Biochemist: The target is the Fe-S cluster assembly iron-binding protein IscA, from the Terrabacteria group.

Target sequence: MIEVTPDAKELFQSVEHPEGTVLRLDPVLDQETGQTQVGIAAGEPKADDQVIEHAGESLLHIAAPVSEALDGATINVVDTPEGPAIGIAPPETGPSENGPGGQG

Starting minibinder: NYLRKMSFNEVMREFLRMMLKVLMRYERDELSEKQVLTEMRRIRREFLKDARPEFNHYIGIPFNFVLFFFKMLRRKKRRERKRKGKTGN

Predicted structure:
Amino acid sequence: MIEVTPDAKELFQSVEHPEGTVLRLDPVLDQETGQTQVGIAAGEPKADDQVIEHAGESLLHIAAPVSEALDGATINVVDTPEGPAIGIAPPETGPSENGPGGQG
Amino acid sequence: NYLRKMSFNEVMREFLRMMLKVLMRYERDELSEKQVLTEMRRIRREFLKDARPEFNHYIGIPFNFVLFFFKMLRRKKRRERKRKGKTGN
Repeated sequence: MIEVTPDAKELFQSVEHPEGTVLRLDPVLDQETGQTQVGIAAGEPKADDQVIEHAGESLLHIAAPVSEALDGATINVVDTPEGPAIGIAPPETGPSENGPGGQG
Repeated sequence: NYLRKMSFNEVMREFLRMMLKVLMRYERDELSEKQVLTEMRRIRREFLKDARPEFNHYIGIPFNFVLFFFKMLRRKKRRERKRKGKTGN
């Protein structure tokens, strides 16, 4: 499952989408790179979606393949000089600043 | 290759800063719809090329979030232009 921080949930509350649809994370093929990426769009909810709620309201649906592929990742807010934006953090901060030593 | 040395969080912040700046220029009518897409893709290509390759999987997600915001802004501007073009003339 993917986690979503409270701050990110508040940003999603501000996103408008057509009536009768939900905001949904779905796999998409990126034609430029040829790689499958995660996209967001308004769409139809699916029964096996991961549902992200805030204050009892559904904010975001995450397609099951996305929820599985990014299990443990966190959708968060990244503050920039141009304003806040939705980012993602991997499930584990990979690199240590010191790295593995031990050529020794 | 200074992006290569940046941490994941630093790469994410810089990427999103540049992307939001493109959207701000679009909102101010400084860029056309086509120019926004060209700039957004150019920025993504530079980050995929120059940042650490293990970050590439995660750059596409914020890219597509910003692309979604662009589509929302585009829809709002098209609605307003349609109203003004038909009733404001």

Structural biologist: All structures and binding effects here are computed predictions, not laboratory measurements.

Biochemist: In the binder, Leu16 on helix 1 rests against target Val78 and Ala85, while Lys76 on helix 3 has no lasting contact. Does p.Leu16Tyr with p.Lys76Tyr improve binding, or is it a liability?

Structural biologist: It's a severe predicted liability, so the starting design remains the incumbent. The mutant cannot be placed reliably. Tyrosine may crowd position 16, but the edits aren't separated.

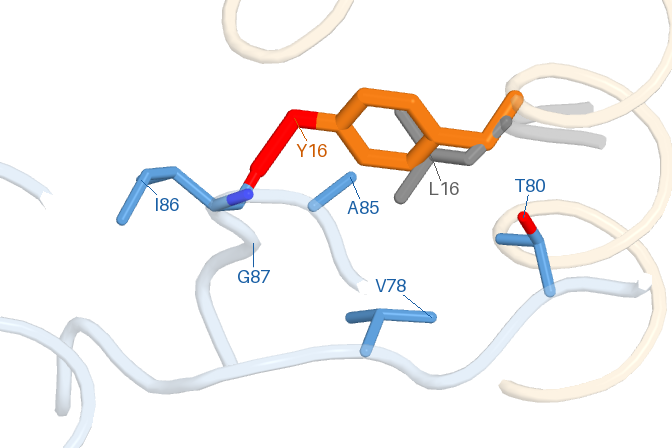
Binder edit p.Leu16Tyr, old side chain gray and new orange, with target residues including Val78 and Ala85 in blue. Only one of the repeated predictions is pictured each time, with dashes for its possible hydrogen bonds; the text follows the consensus of the predictions, so the two can differ.

Biochemist: Met24 on helix 1 touches target Glu82. Does p.Met24Lys favour or disfavour binding?

Structural biologist: It favours predicted binding and gives a new incumbent. Lysine keeps that contact and adds a salt bridge to Glu82 and a hydrogen bond to its backbone, which probably explains the gain.

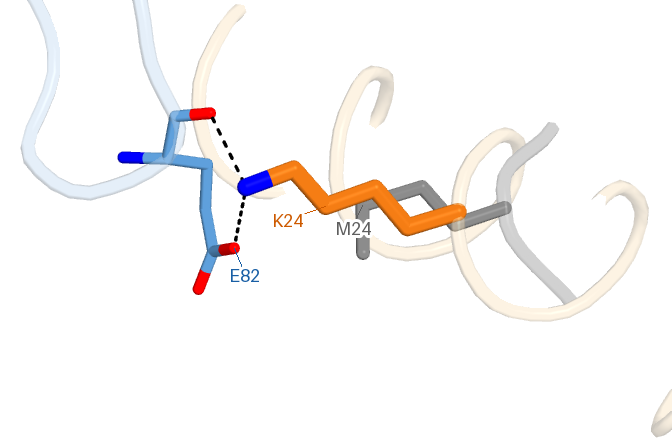
Edit p.Met24Lys beside target Glu82.

Biochemist: Arg17 on helix 1 lies against target Pro81 and Glu82; Arg79 on helix 3 salt-bridges target Glu16. Would p.Arg17Phe with p.Arg79Val leave binding unaffected?

Structural biologist: Yes, essentially unaffected in the model, so neither is kept. Phe17 covers target Thr80, Pro81 and Glu82, while Val79 loses the bridge, which may be dispensable or compensated.

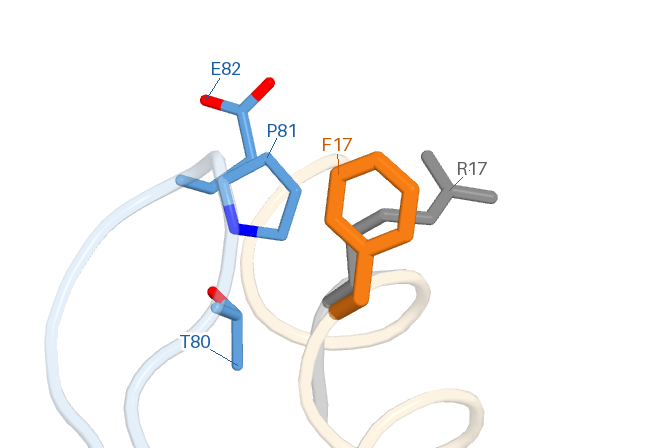
Edit p.Arg17Phe with target Thr80, Pro81 and Glu82.

Biochemist: Ile61 on helix 3 meets target Val38, Leu70 and Ile88. Assume p.Ile61Val, plus p.Arg79Lys at that same bridge. Is binding predicted to drop?

Structural biologist: No, it's predicted to stay level, and the incumbent stands. Lys79 loses the bridge and Val61 loses Leu70, but reaching Val38 and Ile88 apparently suffices.

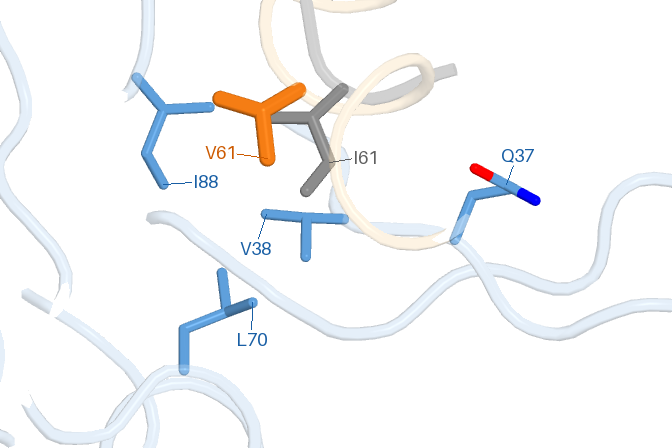
Edit p.Ile61Val among target Val38, Leu70 and Ile88.

Biochemist: Met12 on helix 1 grazes target Val78 and Ile88; Phe65 on helix 3 sits against target Leu25, Ile40 and Ile86. Do p.Met12Trp and p.Phe65Gln together help or hurt?

Structural biologist: They hurt predicted binding badly and are dropped. No dependable arrangement emerges. A polar amide may suit that greasy patch poorly, or tryptophan may be too bulky.

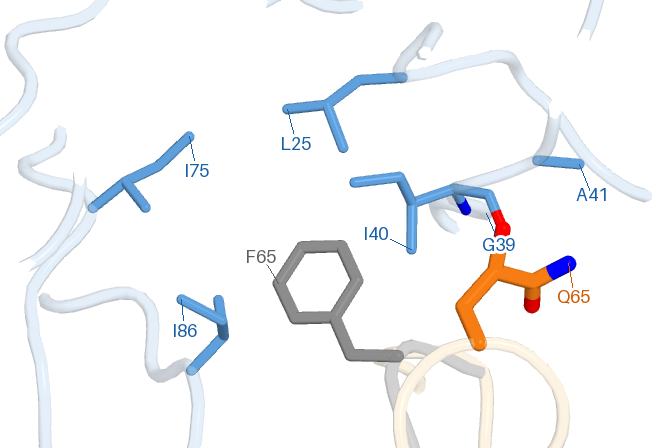
Edit p.Phe65Gln facing target Leu25, Ile40 and Ile86.

Biochemist: Comment on p.Leu16Lys alone, replacing the leucine against target Val78 and Ala85.

Structural biologist: It strongly disfavours modelled binding, so leucine stays. The binder's placement becomes uncertain; burying a charge against those nonpolar residues is probably costly.

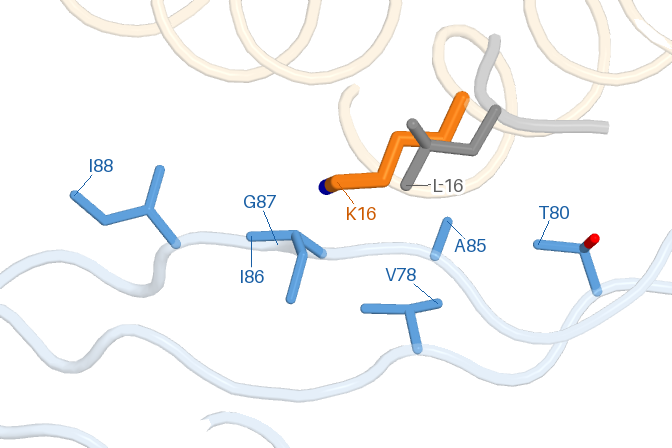
Edit p.Leu16Lys near target Val78 and Ala85.

Biochemist: Leu20 on helix 1 touches target Glu82, Gly83 and Ala85; Met72 on helix 3 touches target Val15 and Glu16. Is it true that p.Leu20Asn with p.Met72Asp would leave binding unaffected?

Structural biologist: No, predicted binding rises, and both join the incumbent. Asn20 hydrogen-bonds to the target backbone at Glu82, Gly83 and Pro84. Asp72 keeps Val15 and bonds to Glu16's backbone, despite the nearby like charge. Binder Phe69 also gains target Leu11 and Phe12. Satisfying exposed loop backbone plausibly helps, though neither edit can be credited alone.

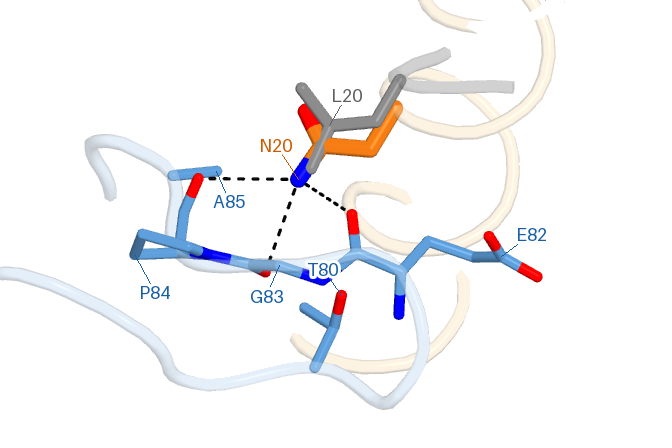
Edit p.Leu20Asn beside target Glu82, Gly83 and Pro84.

Biochemist: Assume p.Asp72Arg then replaces that aspartate by target Val15 and Glu16. Is binding predicted to drop?

Structural biologist: Yes, it's predicted to drop, so Asp72 stays. Arginine keeps the backbone bond and removes the like-charge pairing, but binder Phe69 loses target Leu11 and Phe12, and Phe65 loses target Ile75. The longer side chain may disturb neighbouring packing.

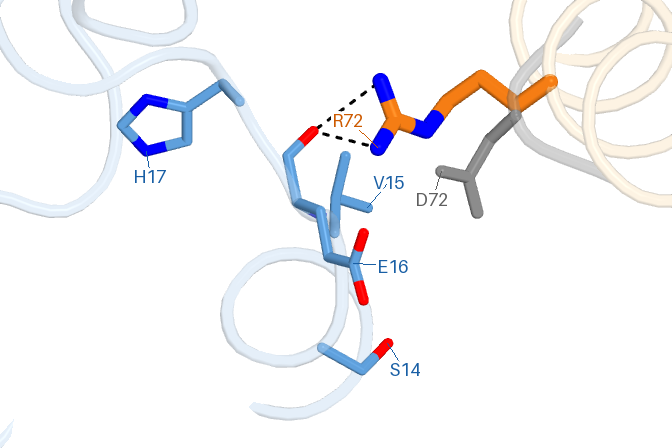
Edit p.Asp72Arg with target Val15 and Glu16.

Biochemist: Lys21 on helix 1 leans on target Glu82. Is p.Lys21Arg an improvement or a liability?

Structural biologist: Neither; it's predicted to be neutral and isn't kept. Arginine offers the same charge and makes the same contact.

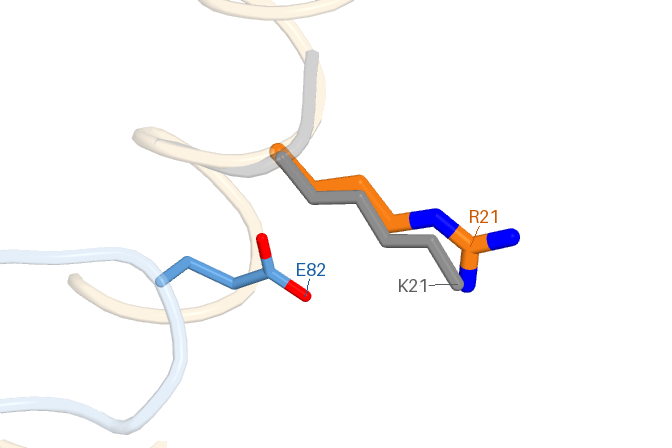
Edit p.Lys21Arg next to target Glu82.

Biochemist: Pro62 on helix 3 contacts target Ile88. Does p.Pro62Tyr favour or disfavour binding?

Structural biologist: It favours computed binding, and this mutant becomes the incumbent. Tyr62 lies against target Gly87 and Ile88 and hydrogen-bonds to the latter's backbone; binder Phe65 now reaches both too. Better coverage of this strand probably helps, as may removing a proline from a helix.

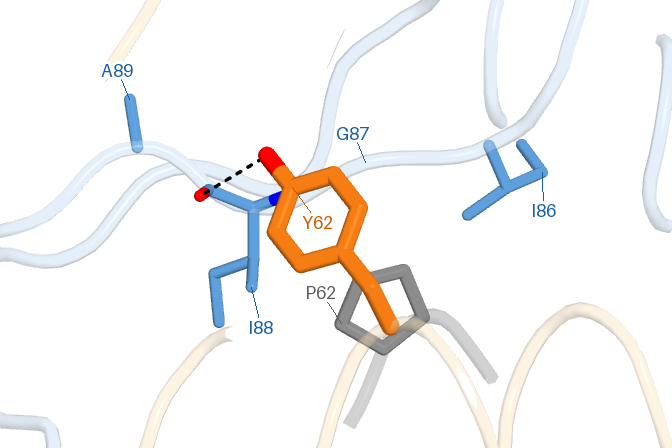
Edit p.Pro62Tyr alongside target Gly87 and Ile88.

Biochemist: Phe68 on helix 3 nestles among target Val15, Leu23 and Ile40. Would p.Phe68Trp leave binding unchanged?

Structural biologist: No, binding is expected to fall, so Phe68 stays. Tryptophan touches the same residues, but binder Asp72 loses its bond to target Glu16's backbone. Perhaps the larger ring nudges that loop away.

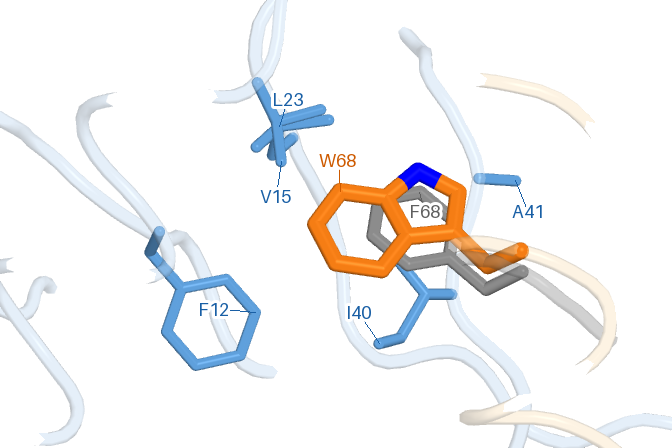
Edit p.Phe68Trp among target Val15, Leu23 and Ile40.

Biochemist: On helix 3, Phe55 has no persistent target contact and Ile61 now touches target Val38. Given p.Phe55Asp and p.Ile61Thr, does predicted binding drop?

Structural biologist: Yes, it drops in the prediction, and the incumbent holds. Thr61 adds a bond to Val38's backbone, but binder Tyr62 and Phe65 lose packing against target Ile88 and Gly87, respectively. Either polar replacement might unsettle the helix's seating.

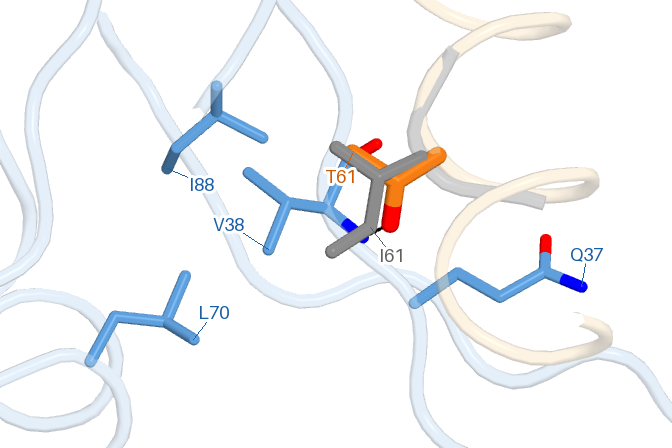
Edit p.Ile61Thr near target Gln37 and Val38.

Biochemist: Binder Phe65 now contacts target Ile40, Ile86, Gly87 and Ile88. Does p.Phe65Leu improve binding or impair it?

Structural biologist: Neither; modelled binding is about equal, and Phe65 stays. Leucine retains only Ile86, so a smaller hydrophobic side chain seems sufficient.

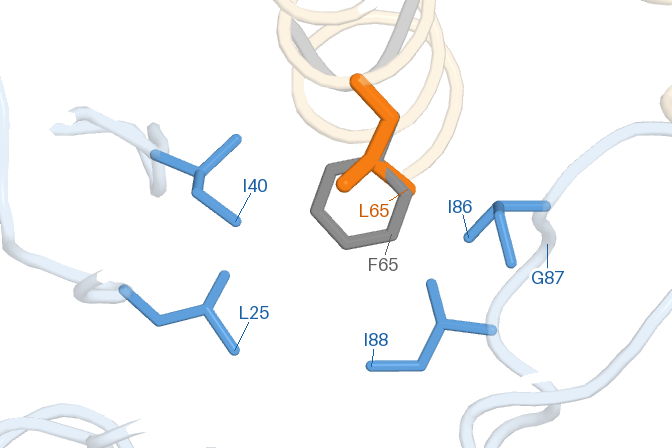
Edit p.Phe65Leu with target Ile40, Ile86 and Ile88.

Biochemist: Binder Leu16 meets target Val78 and Ala85, and Arg17 spans target Thr80 to Glu82. Comment on p.Leu16Val with p.Arg17Tyr.

Structural biologist: The pair heavily disfavours predicted binding and is discarded. Tyr17 keeps those contacts, but Val16 loses Ala85, and binder Asn20 loses its bonds to target Glu82 and Gly83. An earlier mutant tolerated an aromatic at 17, so I suspect the shorter valine, without proof.

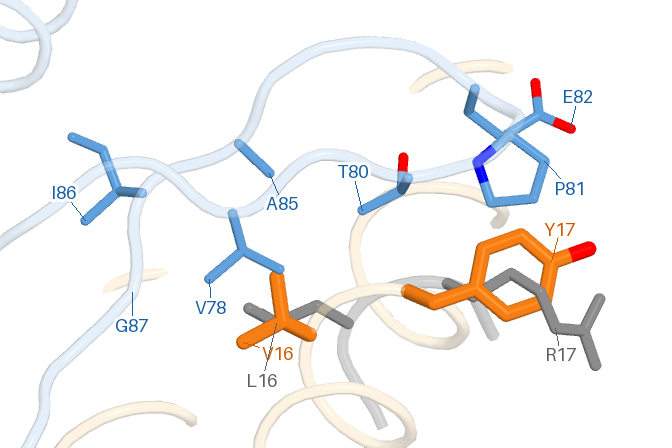
Edits p.Leu16Val and p.Arg17Tyr with target Val78, Thr80, Pro81, Glu82 and Ala85.

Biochemist: Binder Lys24 holds target Glu82 by salt bridge and backbone bond. Would reverting it, p.Lys24Met, leave binding unaffected?

Structural biologist: Yes, essentially, as predicted; the incumbent keeps lysine. Methionine still touches Glu82 but loses both polar links. Lysine helped earlier, so perhaps it matters less once Asn20 engages that loop.

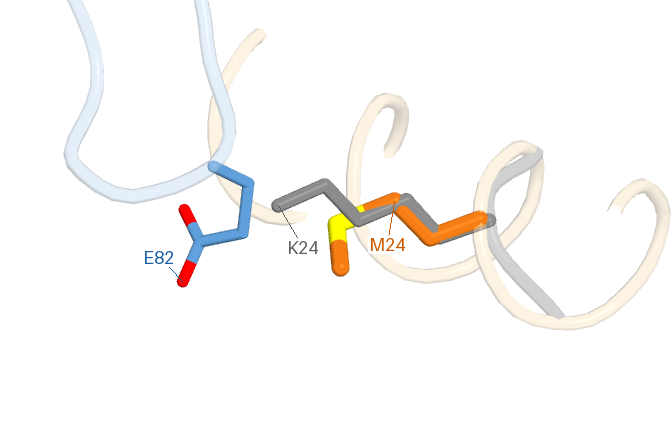
Edit p.Lys24Met beside target Glu82.

Biochemist: His57 on helix 3 hydrogen-bonds to target Gln37. Assume p.His57Leu. Is binding expected to drop?

Structural biologist: No, it's expected to hold level, and His57 stays. Leucine only brushes target Thr36 and Gln37, but a new backbone hydrogen bond from binder Ile61 to Gln37 may compensate.

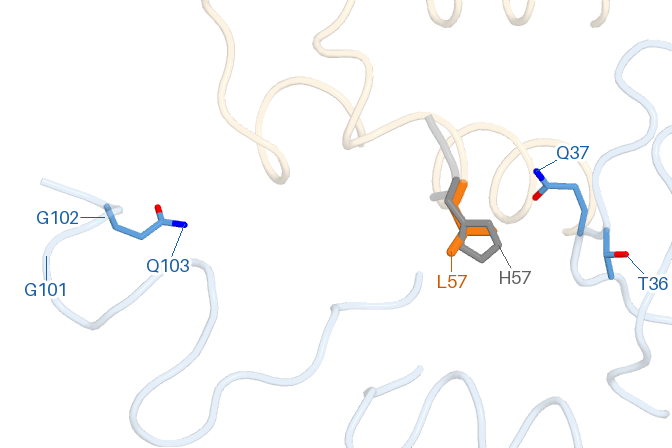
Edit p.His57Leu near target Thr36 and Gln37.

Biochemist: Tyr58 on helix 3 lies over target Ile88 and Pro90. Is p.Tyr58Thr a benefit or a liability?

Structural biologist: A major predicted liability, so Tyr58 stays. Threonine scarcely reaches Ile88, Pro90 is lost, and the binder shifts. The large ring probably anchors its position.

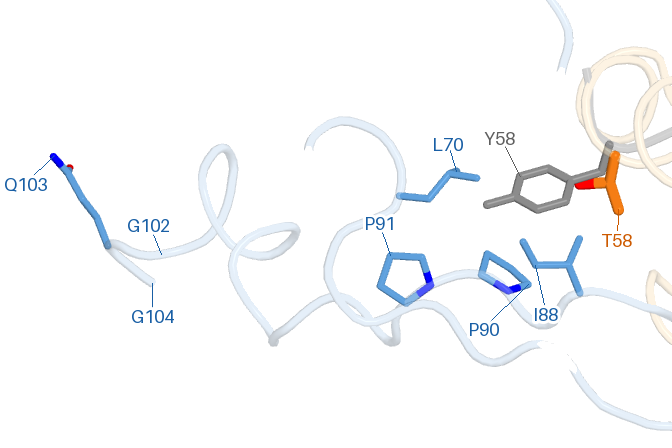
Edit p.Tyr58Thr facing target Ile88 and Pro90.

Biochemist: On helix 3, Asn64 bonds to target Val38's backbone and touches Gly39; Phe69 contacts target Phe12, Val15 and Ile86. Do p.Asn64Leu and p.Phe69Tyr favour or disfavour binding?

Structural biologist: Together they sharply disfavour computed binding, and neither is kept. Leu64 touches target Val28 and Gly39 but lacks the hydrogen bond. Tyr69 disengages, perhaps because its hydroxyl suits the nonpolar patch poorly. Either loss could dominate.

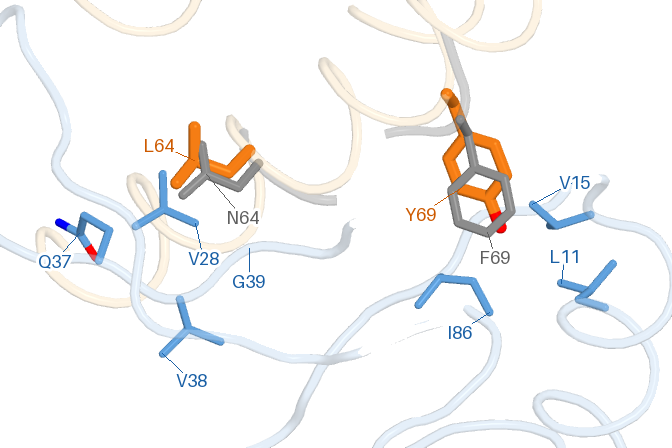
Edits p.Asn64Leu and p.Phe69Tyr with target Val15, Val28, Val38, Gly39 and Ile86.

Biochemist: Lys5, in a binder loop, makes no regular target contact. Would p.Lys5Gly leave binding unaffected?

Structural biologist: Yes, predicted binding is essentially unchanged, presumably because the position lies outside the interface. The edit isn't carried forward.

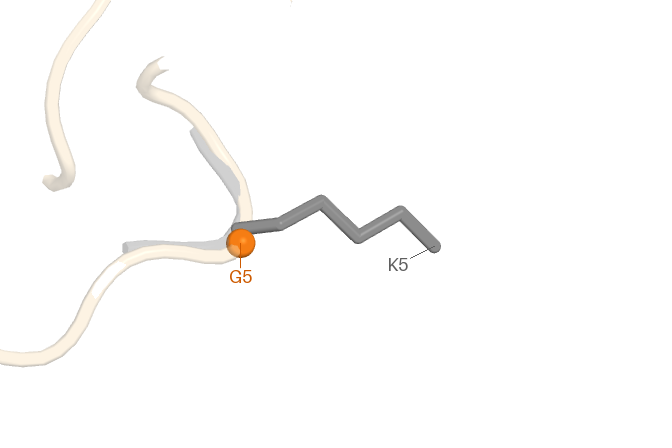
Edit p.Lys5Gly, with no target residue close enough to draw.

Biochemist: Which design comes out best overall?

Structural biologist: The incumbent carrying p.Leu20Asn, p.Met24Lys, p.Pro62Tyr and p.Met72Asp. It's predicted to bind far better than the start, with a confidently modelled interface.

Its sequence: NYLRKMSFNEVMREFLRMMNKVLKRYERDELSEKQVLTEMRRIRREFLKDARPEFNHYIGIYFNFVLFFFKDLRRKKRRERKRKGKTGN

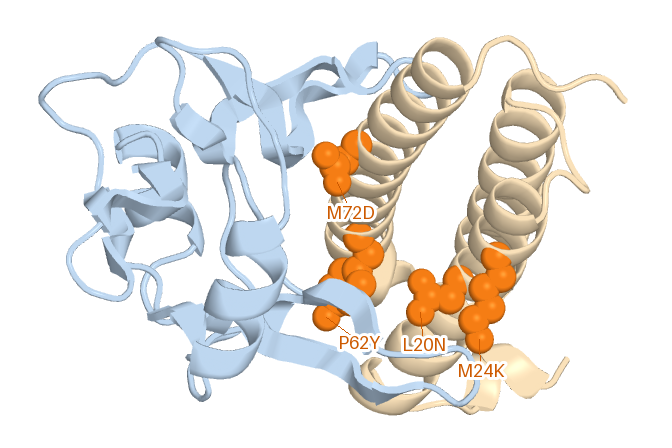
The whole final complex, target pale blue and binder pale orange, with side chains that differ from the start as orange spheres.

Biochemist: What does this target want from a binder?

Structural biologist: The predictions favour hydrophobic packing edged by hydrogen bonds to the target's backbone. On binder helix 1, that means leucine at 16 against target Val78 and Ala85, with Asn20 and, less critically, Lys24 at the target's Glu82 loop. On helix 3, they favour tyrosines at 58 and 62 around target Ile88, phenylalanine or leucine at 65, phenylalanine over tryptophan at 68, and aspartate over arginine at 72. Asn64 and Phe69 look worth keeping, though their evidence, like Asn20's, comes from paired edits.

Binder positions 5, 21, 57 and 79 appear tolerant. The predictions argue against lysine at 16 or a small residue at 58 and, less certainly, against resizing 16 or putting polar side chains at 61 and 65.